# Reshaping a Nanobody Against a Streptomyces Transcriptional Regulator

The target, a Streptomyces transcriptional regulator or one domain of it: MSSASDAVGLRRARFARRLPATLAALAGPHHGAVSLPLHLAWSGLREFDLDHPRLRMSCYRIALAEGSHDDLVEYLNRDLILAMWPILRTLISRDIRDVWENAFGELKELDD

The starting binder, a 112-residue nanobody: EVQLVESGGGLVQAGGSLRLSCVASGIGANLYAMAWYRQPPGNERDWVATIVRKRRSYADSVKGRFTVSRDNAKNTLYLQMNSLEPEDTATYYCWDILKNIWGQGTLVTVSS

Folding the sequences together gives this model.
Amino acid sequence: MSSASDAVGLRRARFARRLPATLAALAGPHHGAVSLPLHLAWSGLREFDLDHPRLRMSCYRIALAEGSHDDLVEYLNRDLILAMWPILRTLISRDIRDVWENAFGELKELDD
Amino acid sequence: EVQLVESGGGLVQAGGSLRLSCVASGIGANLYAMAWYRQPPGNERDWVATIVRKRRSYADSVKGRFTVSRDNAKNTLYLQMNSLEPEDTATYYCWDILKNIWGQGTLVTVSS
């Protein structure tokens, strides 16, 4: 009944339950300051300036790793996640990356 | 270092068409993830259109009338605006999403 493959499956199912229905549902801000709620700000850094590329990347990495469905919908933006994904995908766990890429082929598509 | 310069604005009659250009120059300039915003007189900047990789998205108010595109050989982003309405009057800005660089803007005035 239980095994290492069961643990991986449970972990991936947990991540999949957090996914938005579509990337378009990610209607978070394009720019400006974002204050992440305390449950996402374990390190103590809660404020992120989305106009600063490194801070924006950190905000997105934290939200993808720790955010609930509602957190993702509130704080992430479709156009930003698409633009940043080539780098973001190297900064999150393989399980999270695979879950998102399997659900949203847009994240792996090449340009014109 | 990277600079964005909009052009193509002007006075146009309602129902008319106009094509805006945004030329990216400087070391590292590219059009990978770009957006158009507009600022109506006395108002905040509003999102108009985004192009990231091969994906294009539009604000509801401009869907079916505006088309974003790019020519990578010329390092130029375009906004084709058809069926223009007086409510489209604004200064139009291009934005490099990843670099967080804005152009100076180009004024579009739509008369009735």

The site centered on a helical stretch of the target that included Arg78, Asp79, Leu82 and Ala83. Around it lay His30, Asp51 and an acidic C-terminal region running from Glu106 to Asp112. The nanobody met this surface with its three binding loops (CDR1 to CDR3) and part of its framework.

Every structure and binding effect described here was computed, not measured. Residues are numbered sequentially, without an antibody scheme. Each design was made from, and compared with, the best so far, called the baseline.

## 1. Ser57Asn

Ser57, in the binder's CDR2, hydrogen-bonded to target Asp79. When Ser57Asn was put into the binder, predicted affinity rose. Asn57 kept that bond and also bonded to and rested against target Arg78, suggesting that the longer amide bridged the neighboring residues. This design became the baseline.

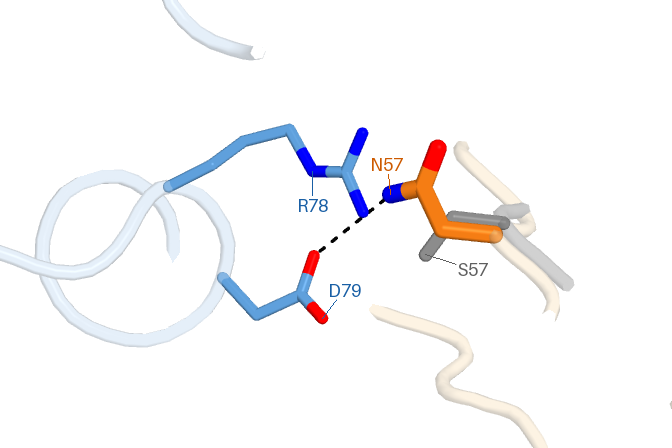
Ser57Asn beside target Arg78 and Asp79, with the old side chain gray, the new one orange and target residues blue. Dashes in these pictures mark polar contacts in a single prediction; the text follows the consensus of the predictions, so the two can differ.

## 2. Tyr32Trp

Tyr32, in CDR1, lay against target Ala83 and Asp111. Calculations indicated that Tyr32Trp was about neutral toward complex formation. Trp32 stayed against Asp111 and hydrogen-bonded to the Ala83 backbone, but binder Asn57 lost its bond to target Asp79, perhaps offsetting the gain. The baseline stood.

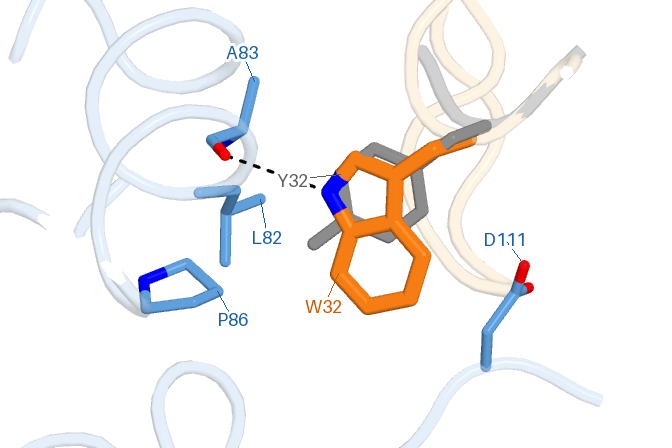
Tyr32Trp with target Leu82, Ala83, Pro86 and Asp111.

## 3. Asn57Lys

Binder Asn57 linked target Arg78 and Asp79. With Asn57Lys, the complex was predicted to form far less readily. No reliable binding orientation emerged, so repulsion between lysine and Arg78 could only be inferred. Asn57 was retained.

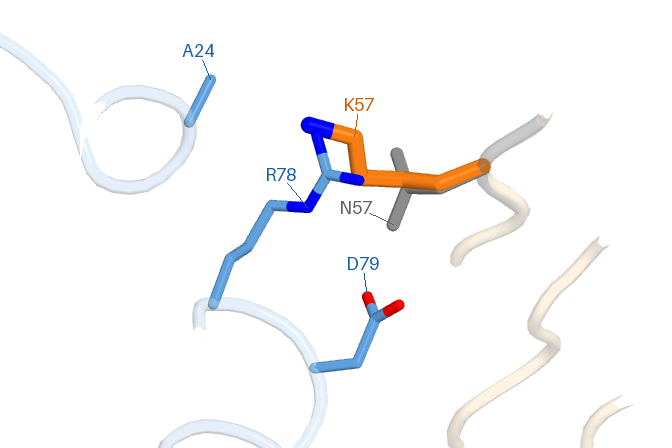
Asn57Lys overlaid on the earlier pose, near target Ala24, Arg78 and Asp79.

## 4. Arg53Ala + Asn57Arg

In CDR2, Arg53 bonded to the target backbone at Leu82, Glu106 and Glu109 and touched Asp111, while Asn57 engaged target Arg78 and Asp79. Arg53Ala + Asn57Arg was a large computed regression from the baseline and was dropped.

Ala53 touched only target Leu110, and Arg57 placed a positive charge near target Arg78. Lost bonds, repulsion or both could have been responsible.

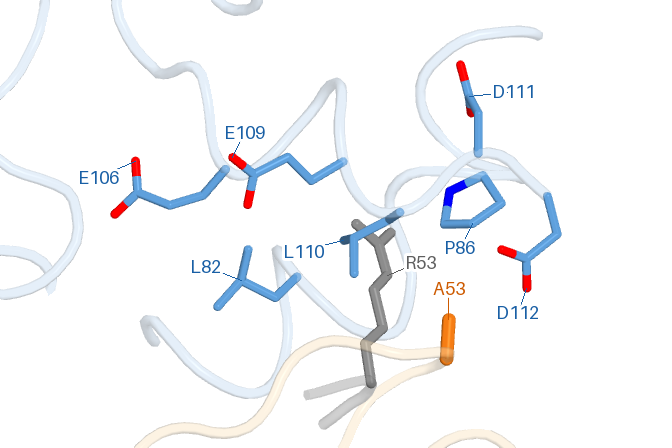
Arg53Ala among target residues including Leu82, Glu106, Glu109 and Leu110.

## 5. Asn100Asp

Asn100, in CDR3, sat against target Asp51 and bonded to its backbone. Of the baseline and the Asn100Asp design, the better predicted binder was the baseline, by far. The new design could not be placed with confidence and was discarded. Aspartate lacks the amide's hydrogen-bond donor and probably also repelled Asp51.

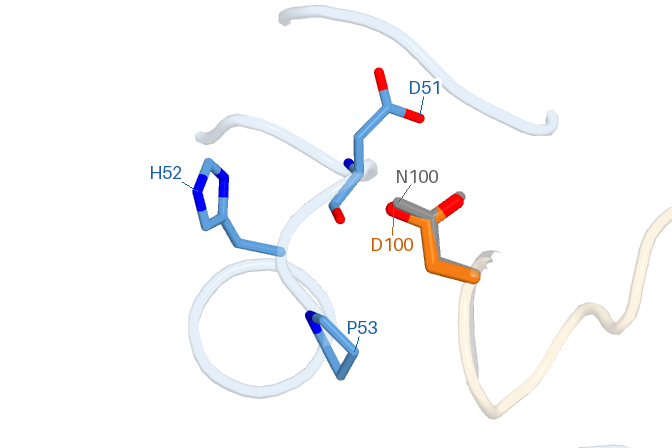
Asn100Asp overlaid on the earlier pose, near target Asp51, His52 and Pro53.

## 6. Leu98His

Leu98, in CDR3, nestled against target Ala83 and Met84, its backbone bonding to target Arg56. Carrying Leu98His, the modelled complex appeared far less stable than the baseline. Its geometry was uncertain, but a polar ring plausibly suited this nonpolar patch poorly. Leu98 stayed.

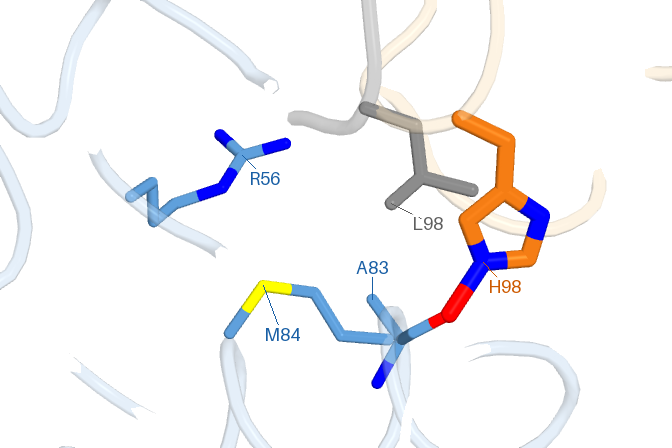
Leu98His with target Arg56, Ala83 and Met84.

## 7. Arg55Ala

Arg55, in CDR2, leaned on target Glu106 and formed a salt bridge with Glu109. Introducing Arg55Ala raised predicted affinity. Ala55 merely grazed target Leu82, so the contacts did not explain the gain, although the salt bridge was evidently dispensable. The change joined Asn57 in the baseline.

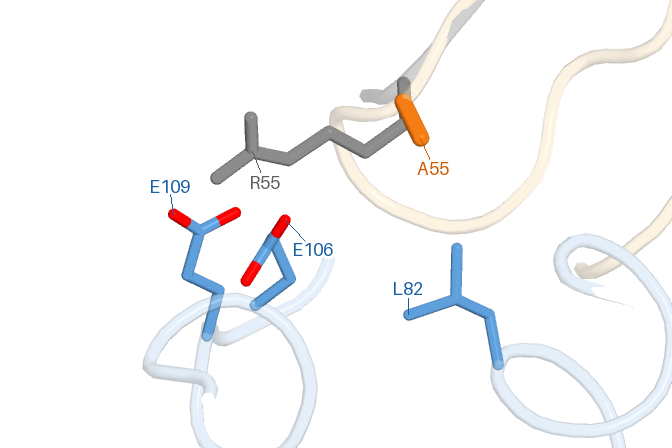
Arg55Ala with target Leu82, Glu106 and Glu109.

## 8. Arg53Gly

Binder Arg53 now bonded to the target backbone at Leu82, Glu106, Leu107 and Glu109 and rested on Pro86. Calculations indicated that Arg53Gly disfavored complex formation. Gly53 only brushed target Leu110, Asp111 and Asp112, and binder Tyr32 lost its packing. Arginine apparently anchored this pose, and it was kept.

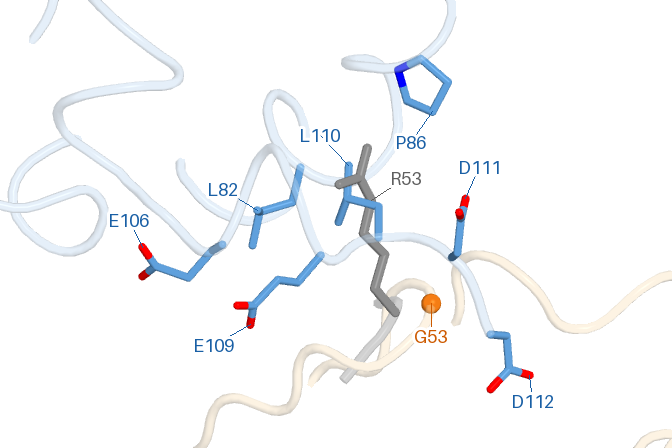
Arg53Gly among target residues including Leu82, Pro86, Glu106 and Glu109.

## 9. Ala33Leu

Ala33, in CDR1, met target Ala83. With Ala33Leu, the complex was expected to form much less readily. No dependable pose was found, possibly because leucine was too bulky for such a close approach. The baseline was unchanged.

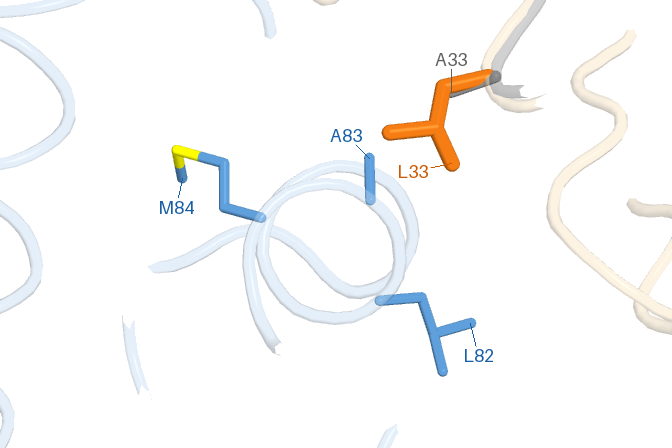
Ala33Leu overlaid on the earlier pose, near target Leu82, Ala83 and Met84.

## 10. Tyr32Asn

Binder Tyr32 still contacted target Ala83 and Asp111. Tyr32Asn made essentially no computed difference from the baseline and was not adopted. Asn32 touched and hydrogen-bonded to Asp111 but left Ala83, seemingly an even trade of packing for a polar bond.

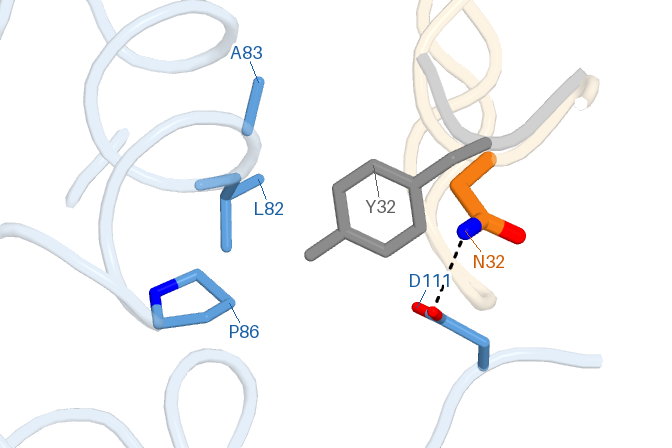
Tyr32Asn with target Leu82, Ala83, Pro86 and Asp111.

## 11. Tyr32Trp + Asn57Ile

Binder Tyr32 lay against target Ala83 and Asp111, while binder Asn57 touched target Arg78 and bonded to Asp79. Of the baseline and Tyr32Trp + Asn57Ile, the better predicted binder was the new design, which became the baseline.

The pose shifted. Ile57 fitted against target Arg78, Leu82 and Glu106, whereas Trp32 had no consistent contact. In the framework, Tyr37 and Trp47 left target His30, the former bonding to Asp79 and the latter settling against Ala24 and Arg78. Nonpolar packing by Ile57 was a plausible cause, since Tyr32Trp had earlier been neutral, but Asn57Ile was never tested alone.

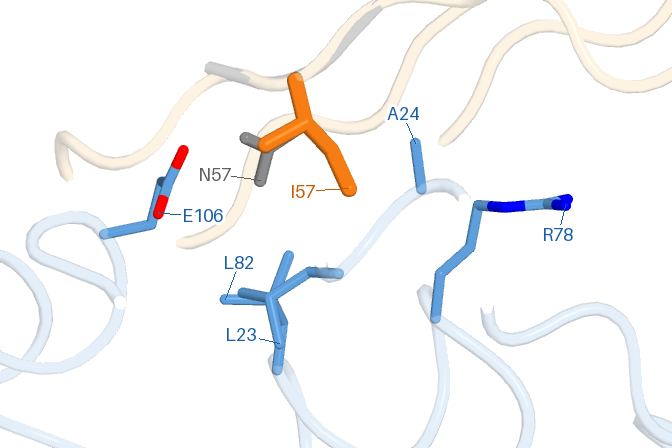
Asn57Ile with the old binder overlaid on the new pose, near target Ala24, Arg78, Leu82 and Glu106.

## 12. Ile97Met

Ile97, in CDR3, pressed against target Asp79, Leu80 and Ala83. Carrying Ile97Met, the modelled complex appeared much less stable. Met97 no longer reached Ala83, the pose moved, and binder Ala33 and Tyr37 lost contacts with the same helical stretch. The branched shape of isoleucine probably seated the binder better, and it was retained.

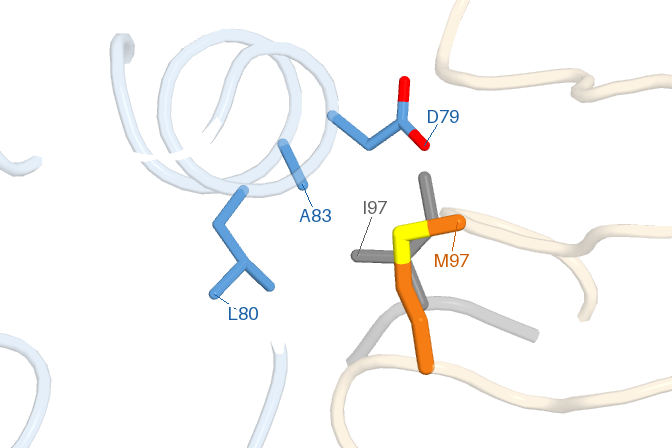
Ile97Met with target Asp79, Leu80 and Ala83.

## 13. Arg56Lys

The binder's own Arg56, in CDR2, only skimmed target Glu106 and Glu109. When Arg56Lys was introduced, predicted affinity held. Lys56 made the same faint contacts, consistent with a peripheral position. The baseline stood.

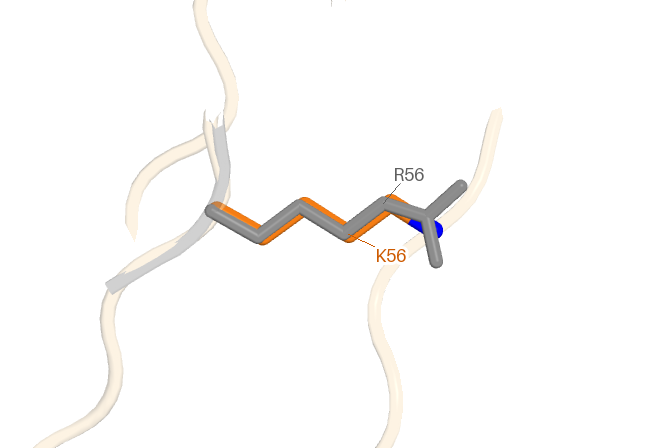
Binder Arg56Lys, with no target residue near enough to draw.

## 14. Thr50Ile

Thr50, in CDR2, touched and hydrogen-bonded to target Asp79. Calculations indicated that Thr50Ile disfavored complex formation. Ile50 preserved the packing but not the bond, and nearby contacts rearranged. The carboxylate likely needed its hydroxyl partner. Thr50 stayed.

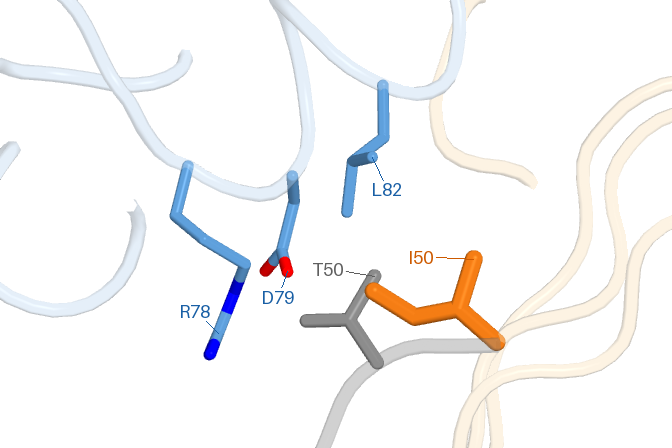
Thr50Ile with target Arg78, Asp79 and Leu82.

## 15. Arg56Ser

Binder Arg56 remained in glancing contact with target Glu106 and Glu109. With Arg56Ser, the complex was predicted to form about as readily. Ser56 grazed only Glu106, and binder Lys54 lost a backbone bond to Glu109. Neither length nor charge seemed important at position 56, and the change was not kept.

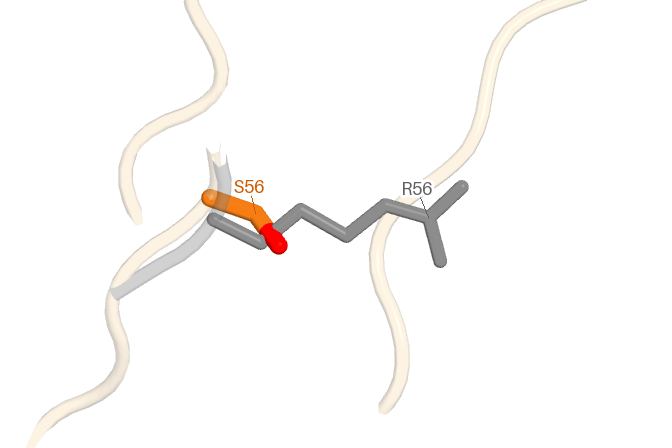
Binder Arg56Ser, with no target residue near enough to draw.

## 16. Arg53Gly

In the current pose, binder Arg53 lay against target Leu110 and bonded to its backbone. Arg53Gly was a computed improvement on the baseline and was adopted.

Gly53 lightly brushed target Glu109 through Asp112, while binder Trp32 gained packing and a hydrogen bond to the backbone of Leu110. Removing arginine may have made room for tryptophan. The same change had been unfavorable in design 8, where Arg53 was more extensively bonded and position 32 held tyrosine.

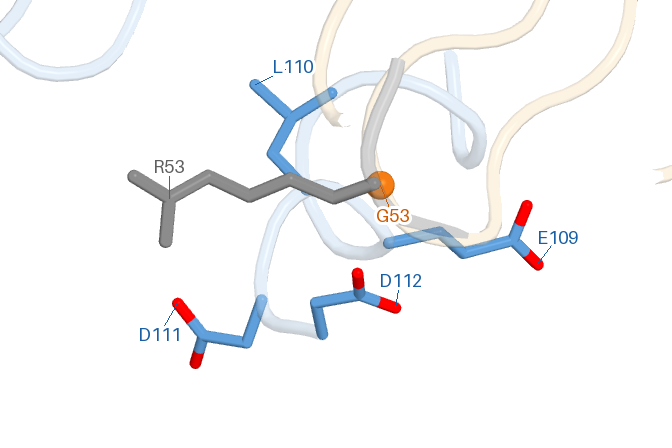
Arg53Gly with target Glu109, Leu110, Asp111 and Asp112.

## The final design and the target's preferences

Design 16 was the best overall and was predicted to bind far better than the start. It carried Tyr32Trp + Arg53Gly + Arg55Ala + Ser57Ile, and its interface was modelled with confidence.

Final sequence: EVQLVESGGGLVQAGGSLRLSCVASGIGANLWAMAWYRQPPGNERDWVATIVGKARIYADSVKGRFTVSRDNAKNTLYLQMNSLEPEDTATYYCWDILKNIWGQGTLVTVSS

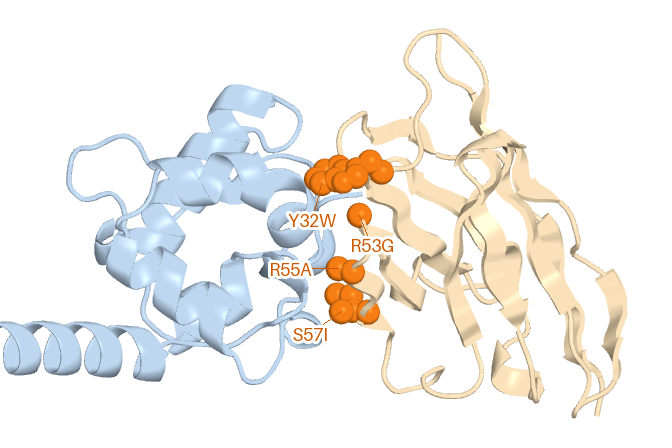
The final complex, with the target pale blue, the binder pale orange and side chains that differ from the start as orange spheres.

The predictions favored a close nonpolar fit around target Ala83, supplied by a small Ala33, a branched Ile97 and a hydrophobic Leu98. They also favored hydrogen-bond donors at Thr50, facing target Asp79, and Asn100, facing the backbone of target Asp51. Framework Tyr37 and Trp47 extended the final interface, while binder position 56 tolerated both replacements tried.

In CDR2, the models preferred alanine at 55 and, alongside Trp32, isoleucine at 57. Glycine at 53 was favored only after the pose had shifted, so a change was best judged in its current surroundings.

The predictions argued against bulk at binder position 33, loss of the hydroxyl at 50, positive charge at 57, methionine at 97, a polar ring at 98 and negative charge at 100.